Mutating an antibody Fv against ribosomal protein S25e

The surface this antibody Fv covered on Pyrodictium 30S ribosomal protein S25e took in a loop near the N-terminus, the helix that follows it and part of a helix farther along the chain. It was rich in charged side chains, with hydrophobic ones scattered among them. All structures and binding changes described here came from computation, not from experiment.

The target sequence: MSERSGREYTAFVPESLYKRISKEIKKEKFVTPYMVAEKYNMTVSLAKQVLRRLEKEGIVELYAPNRRAPIYIIKS

The starting Fv: VH: QVQLQQSGAELSKPGASVKMSCKASGYTYTTQAFHWIKQRPGQGLEWIGYIFLNDGYAEYNQNFKDKATLTADKSSSTAYMELSSLTSEDSAVYYCARENDGLYYWGQGTTLTVSS VL: DIQLTQSPSSLAVSAGDNVTMSCKSSQSLYNEYYGKNYLAWYQQKPGQSPKLLIYWASTRESGVPDRFTGSGSGTDFTLTISRVQVEDLAIYYCHQYKDGWTFGGGTKLEIK

Binder residues carry HC or LC for the heavy or light chain, and unprefixed residues belong to the target. Numbering is sequential along each chain and follows no antibody scheme. Each design was built on, and compared with, the best one so far, called the reference.

The first design carried HC Asn100Glu, and computed binding went down. In CDR-H3, the asparagine had grazed Arg7, Glu8 and Pro14, whereas the glutamate found no lasting partner. The Fv shifted, and hydrogen bonds from HC Glu99 to the Ser16 backbone and from the HC Asp101 backbone to Arg7 were lost. Another carboxylate between two acidic neighbours may have unsettled the loop.

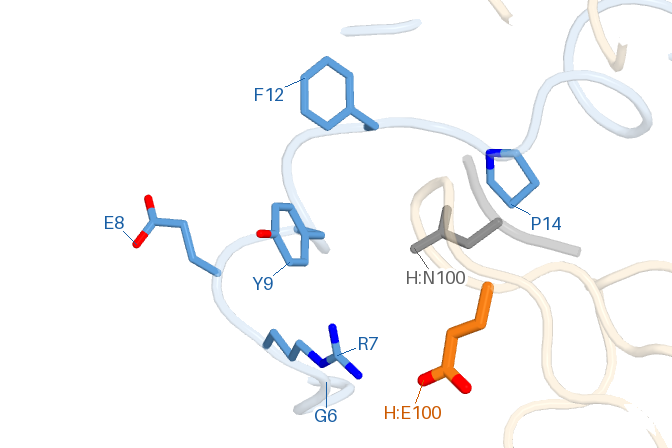
HC Asn100Glu near Arg7, Glu8 and Pro14, with the old side chain in gray, the new one in orange and target residues in blue. Each close-up shows one of several predicted models, with close polar atoms joined by dashes; only those that persist from model to model count as bonds in the text.

Combining HC Tyr50Trp, HC Asp55Asn, HC Tyr57Arg and LC Tyr55Glu sent computed binding sharply down. The original residues had, respectively, touched Ser16, formed a salt bridge with Arg20, lain against Arg20 and Glu24, and rested on Arg7. The variant could not be placed reliably. Removing an acid and adding a base beside Arg20 was plausibly unfavorable, though no single mutation could be blamed.

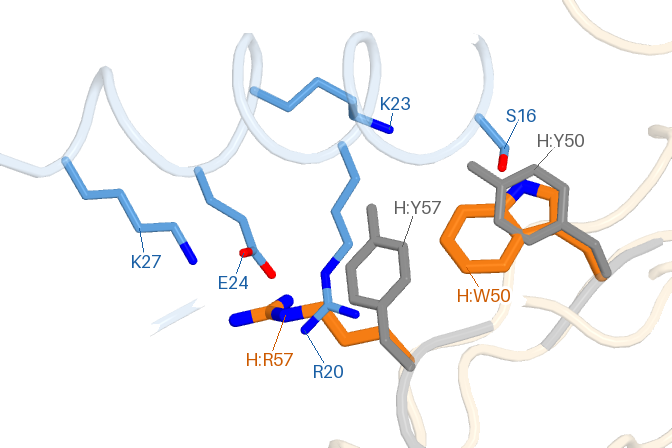
HC Tyr57Arg and HC Tyr50Trp, laid onto the earlier pose, with Ser16, Arg20, Lys23 and Glu24.

With HC Ala33Lys and HC Phe52Trp, computed binding also fell steeply. The alanine had just reached Ser16, and the phenylalanine in CDR-H2 had covered Ser16, Leu17 and Arg20. No trustworthy complex emerged, so crowding of this helix by the larger side chains was only a possibility.

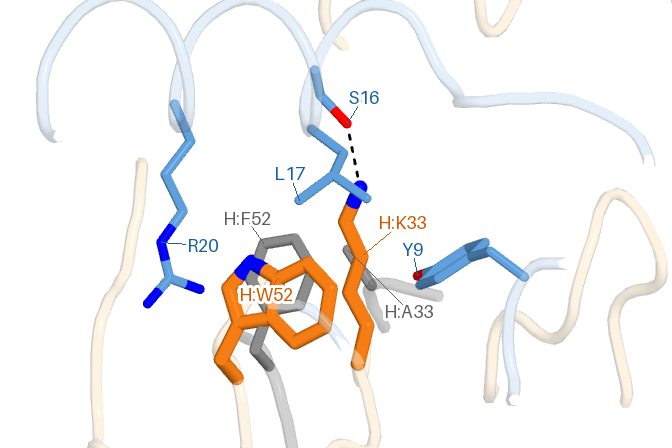
HC Phe52Trp and HC Ala33Lys beside Ser16, Leu17 and Arg20.

The next design joined HC Tyr29Ser, HC Thr31Ile, LC Tyr33Phe and LC Tyr97Asn, and computed binding went up. HC Ile31 added Pro14 to the threonine's contact with Leu17. LC Phe33 lay against Gln49 and Arg52 as well as the tyrosine's partners, Arg53 and Lys56. HC Ser29 gave up packing on Arg4 for a glancing contact with Glu8, and LC Asn97 stayed loosely beside Glu15 while also brushing Lys19. Broader nonpolar packing was a reasonable explanation, but the contributions could not be separated. All four mutations passed into the new reference.

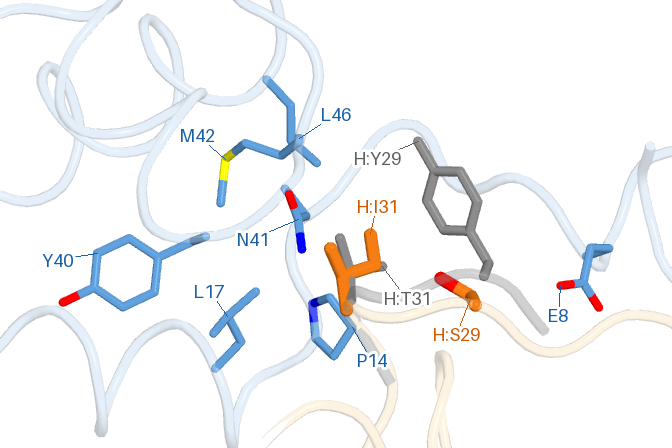
HC Thr31Ile and HC Tyr29Ser with Glu8, Pro14, Leu17 and Asn41.

HC Phe52Gln, HC Asp55Asn, HC Asn100Asp and HC Asp101Asn together brought a large drop in computed binding. HC Gln52 kept only Leu17 of the ring's partners, and the new asparagines gave up salt bridges to Arg20 and Arg7. The Fv moved, also parting HC Glu59 from Lys23. New contacts, including HC Asp100 pairing with Arg4 and HC Asn101 touching Ala11, apparently did not compensate.

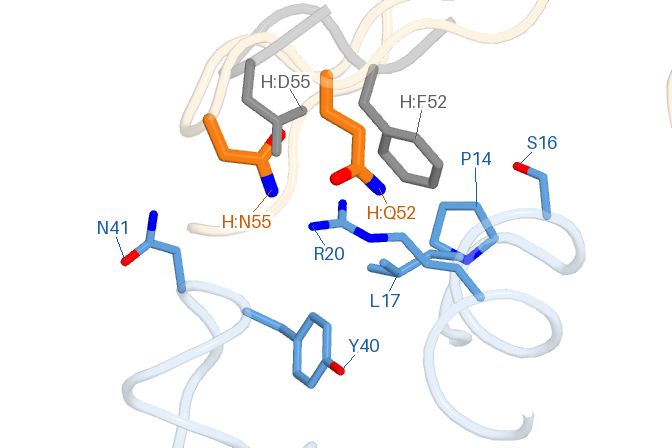
HC Phe52Gln and HC Asp55Asn near Ser16, Leu17, Arg20 and Tyr40.

Pairing HC Phe52Val with HC Tyr104Arg lowered computed binding. Valine scarcely reached Arg20 and no longer covered Ser16 or Leu17, while neither side chain at HC 104 held a stable contact. The lost aromatic packing was the visible cost, although an indirect effect of the arginine could not be excluded.

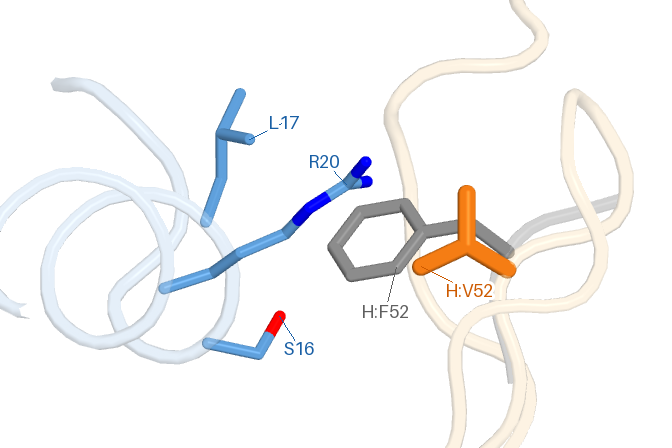
HC Phe52Val opposite Ser16, Leu17 and Arg20.

For a design with HC Tyr27Glu, HC Asp55Trp, HC Tyr105Phe and LC Phe33Ser, computed binding went far down. HC Tyr27 had touched Glu3, HC Asp55 had paired with Arg20, and LC Phe33 had spanned the helix from Gln49 to Lys56; HC Tyr105 had no regular partner. Losing the salt bridge and the light-chain ring probably hurt, but the variant's placement was too uncertain to read new contacts.

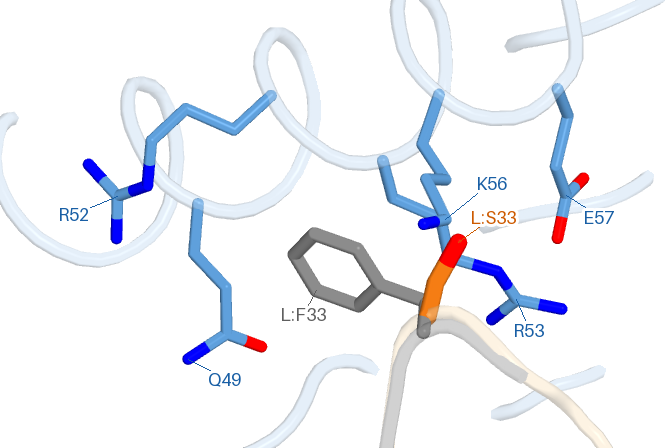
LC Phe33Ser, laid onto the earlier pose, with Gln49, Arg52, Arg53 and Lys56.

LC Ser62Asp left computed binding essentially unchanged and was not kept. This CDR-L2 serine had made no persistent contact, and the aspartate only skimmed Arg4. The charges were complementary, but no salt bridge formed.

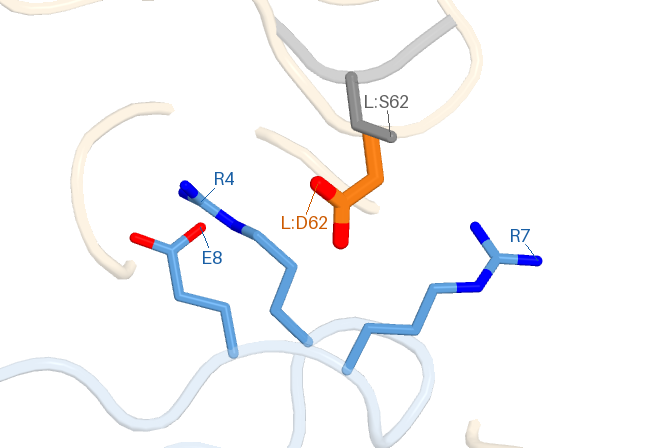
LC Ser62Asp with Arg4, Arg7 and Glu8.

HC Ala33Tyr, in CDR-H1, took computed binding down. Where alanine had hardly met Ser16, tyrosine packed against both Ser16 and Leu17. However, the Fv shifted, and although HC Thr30 drew closer to Asn41, HC Phe52 lost Ser16, Leu17 and Arg20. The new ring seemed to gain its place at the expense of an existing one.

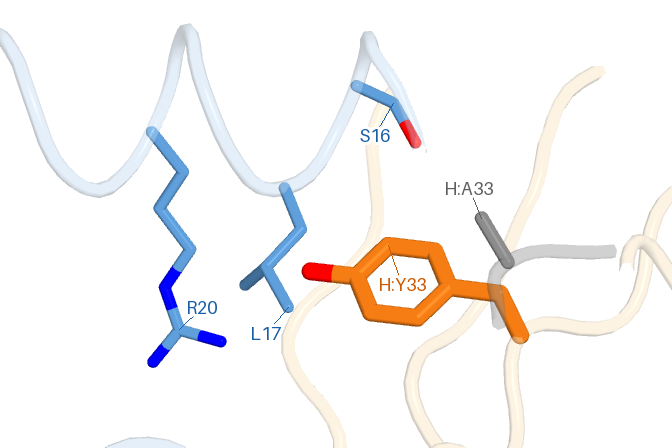
HC Ala33Tyr beside Ser16, Leu17 and Arg20.

When HC Asn100Ala was combined with LC Asp99Trp, computed binding declined. Of the asparagine's faint contacts with Arg7, Thr10 and Pro14, alanine retained only Pro14. In CDR-L3, the aspartate had been at the edge of Lys19, and tryptophan engaged nothing consistently. The Fv shifted, but such marginal contacts did little to explain the result.

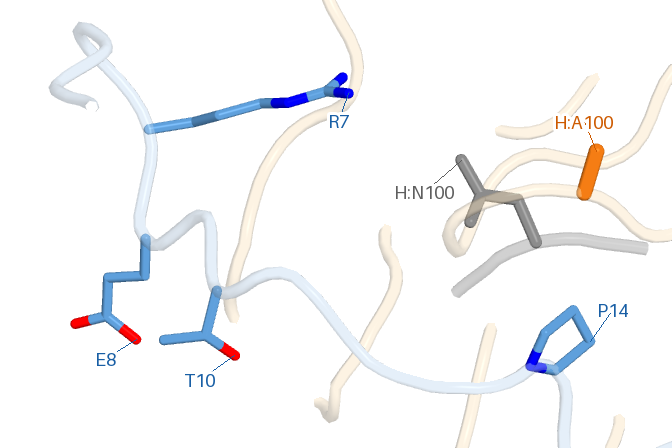
HC Asn100Ala near Arg7, Thr10 and Pro14.

HC Tyr57Gln alone reduced computed binding. Both side chains lay against Arg20 from CDR-H2, and HC Asp101 even gained contacts with Thr10 and Ala11, so no lost partner accounted for it. A flat aromatic ring may support arginine better than a flexible amide does.

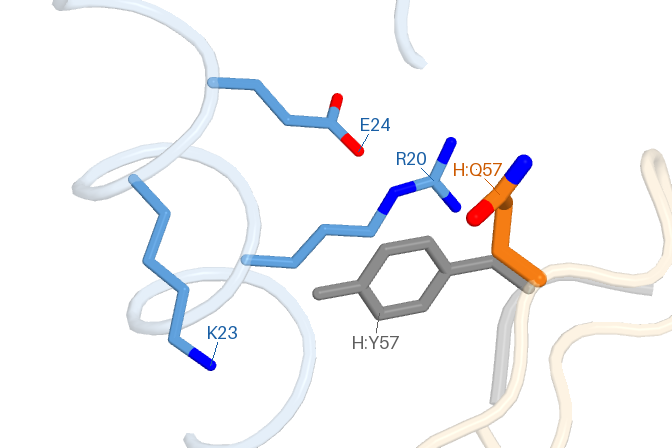
HC Tyr57Gln with Arg20, Lys23 and Glu24.

LC Tyr38Arg alone raised computed binding. The CDR-L1 tyrosine had packed against Glu15 and hydrogen-bonded to it; arginine kept the packing and made a salt bridge. LC Asn97 also settled against Glu15. The charge pairing seemed to outweigh both the nearby positive charge of Arg53 and the loss of heavy-chain packing on Pro14. This design became the reference.

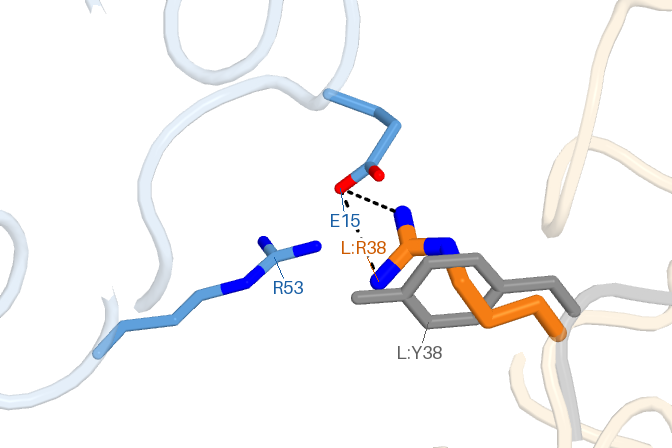
LC Tyr38Arg with Glu15 and Arg53.

HC Asn100Glu was tried on this new background, and computed binding again went down. The asparagine's light touches on Thr10 and Pro14 disappeared, with nothing steady in their place. The repeat suggested that glutamate suited this part of CDR-H3 poorly, even without a shift of the Fv.

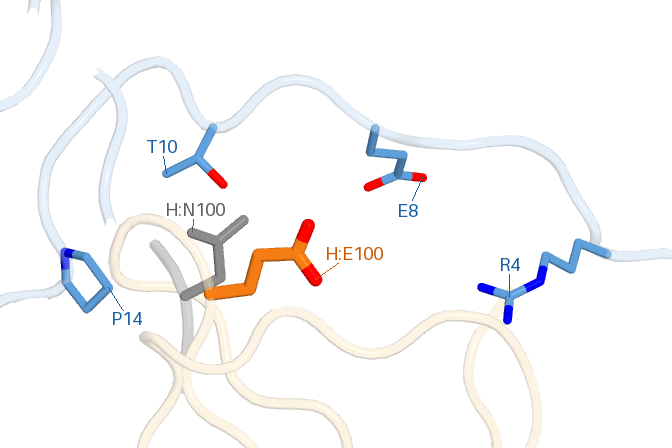
HC Asn100Glu near Glu8, Thr10 and Pro14.

With HC Tyr27Arg, computed binding stayed about level. The CDR-H1 tyrosine had only brushed Glu8, whereas arginine packed against Glu3 and formed a salt bridge with it. An ion pair so near the target's presumably mobile N-terminus may be worth little. The reference was unchanged.

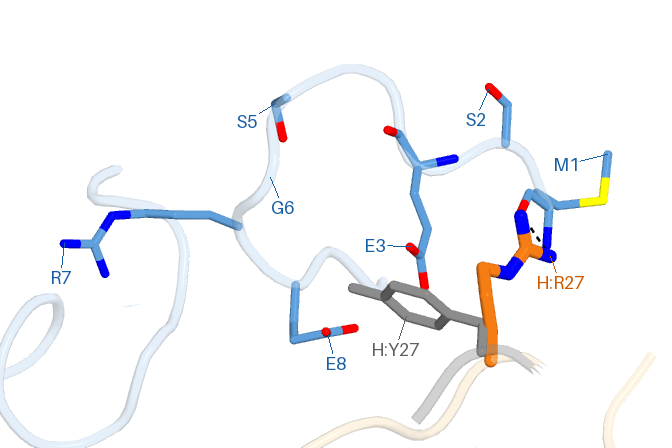
HC Tyr27Arg with Glu3, Arg7 and Glu8.

HC Tyr104Phe drove computed binding sharply down. The CDR-H3 tyrosine had merely grazed Met1 and Arg4, and phenylalanine had no stable partner. Elsewhere, LC Tyr34 lost its packing on Gln49 and LC Asn97 its packing on Glu15, while HC Asp101 gained Phe12. Direct contacts did not explain so large a cost for removing a hydroxyl; an effect on loop shape was possible.

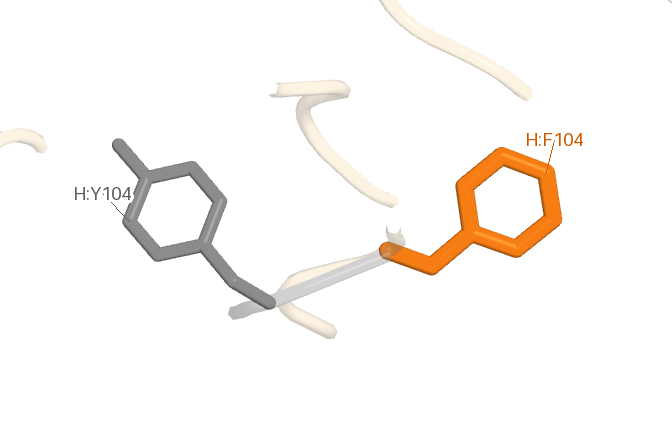
HC Tyr104Phe, with the old binder laid onto the new pose and no target residue near enough to draw.

HC Tyr27Arg together with HC Tyr104His moved computed binding up. Both tyrosines had been marginal to the interface, and neither replacement contacted the target steadily, though LC Lys36 now packed against Phe12. Since the arginine alone had been neutral, the gain presumably came indirectly from the histidine or from the combination. Both mutations entered the reference.

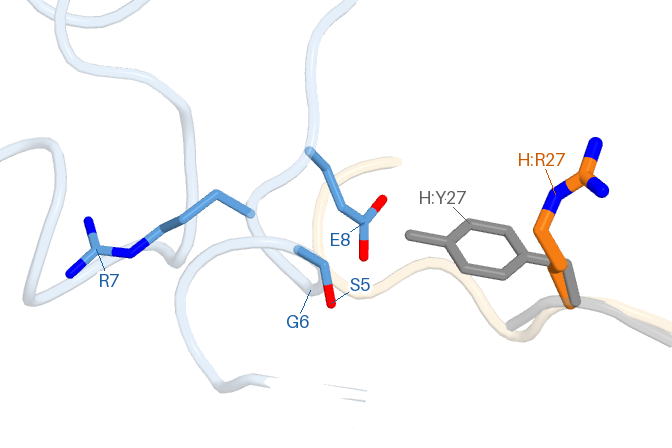
HC Tyr27Arg near Ser5, Gly6, Arg7 and Glu8.

A design carrying HC Ile31Val and LC Trp101Leu had lower computed binding. Valine kept Leu17 and reached Tyr40 but lost Glu8 and Tyr9, and leucine failed to replace the tryptophan's packing on Glu15 and Ser16. Glu8 also traded its hydrogen bonds with HC Ser29 and HC Thr30 for a salt bridge with HC Arg98. Either smaller side chain could have loosened the fit.

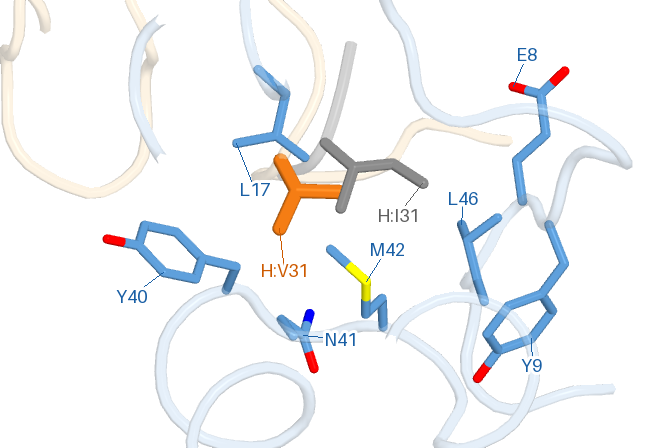
HC Ile31Val among Glu8, Tyr9, Leu17 and Tyr40.

After LC Tyr34Met and LC Asn97Asp, computed binding went down. The tyrosine had lain against Phe12, Gln49 and Arg53 and hydrogen-bonded to Gln49; methionine held only Phe12. The aspartate added a backbone hydrogen bond to Lys19 but stayed against the like-charged Glu15, and HC Ser29 and HC Thr30 lost their hydrogen bonds to Glu8. The missing ring, the adjacent acids or both may have been responsible.

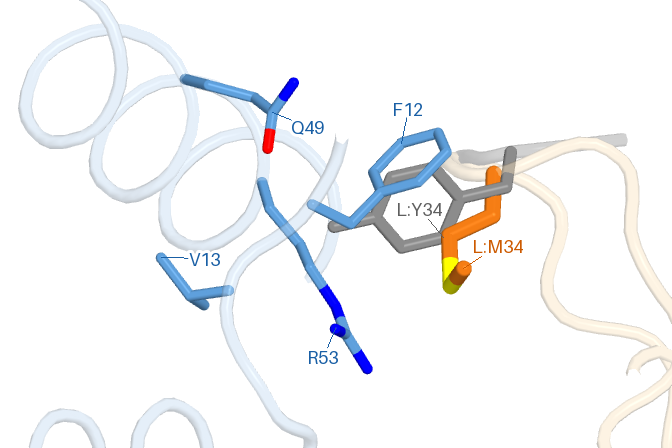
LC Tyr34Met with Phe12, Gln49 and Arg53.

The best design overall therefore carried HC Tyr27Arg, HC Tyr29Ser, HC Thr31Ile, HC Tyr104His, LC Tyr33Phe, LC Tyr38Arg and LC Tyr97Asn. Its computed binding was far above that of the starting Fv, and its interface was predicted with confidence.

Its sequence: VH: QVQLQQSGAELSKPGASVKMSCKASGRTSTIQAFHWIKQRPGQGLEWIGYIFLNDGYAEYNQNFKDKATLTADKSSSTAYMELSSLTSEDSAVYYCARENDGLHYWGQGTTLTVSS VL: DIQLTQSPSSLAVSAGDNVTMSCKSSQSLYNEFYGKNRLAWYQQKPGQSPKLLIYWASTRESGVPDRFTGSGSGTDFTLTISRVQVEDLAIYYCHQNKDGWTFGGGTKLEIK

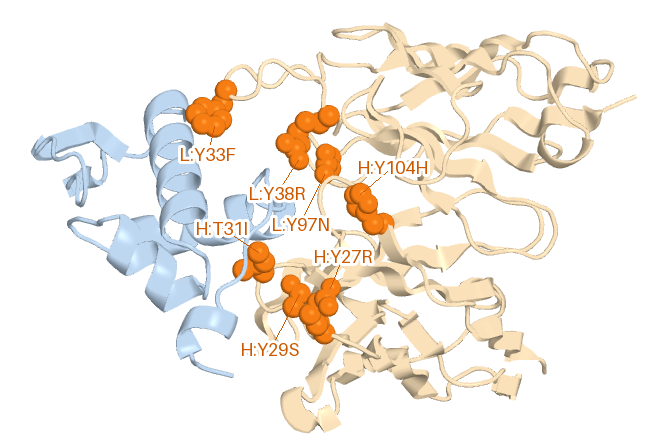
The whole final complex, with the target in pale blue, the binder in pale orange and side chains that differ from the start as orange spheres.

On this target, the predictions favored matched charges and aromatic packing along the helix beginning at Glu15. LC Arg38 paired with Glu15, HC Asp55 with Arg20 and HC Glu59 with Lys23, while HC Glu99 hydrogen-bonded to the start of the helix. HC Tyr50, HC Phe52, HC Tyr57 and LC Trp101 supplied the rings. On one flank, the aromatic LC Phe33 and LC Tyr34 covered the helix from Gln49 to Lys56, with LC Tyr34 and LC Trp56 against Phe12. On the other, hydrophobic HC Ile31 met Tyr9 and Leu17, and the small polar HC Ser29 and HC Thr30 held Glu8.

Single mutations gave the clearest predicted preferences: arginine at LC 38, tyrosine over glutamine at HC 57, alanine over a bulky ring at HC 33, and asparagine over glutamate at HC 100. HC 104 accepted tyrosine or histidine but not phenylalanine, despite hardly meeting the target. The combined mutations argued, less directly, against replacing HC Phe52, removing the acid facing Arg20 or stripping the light chain of its interface rings. Reaching for charges at the target's N-terminal tip brought no evident gain in computed binding.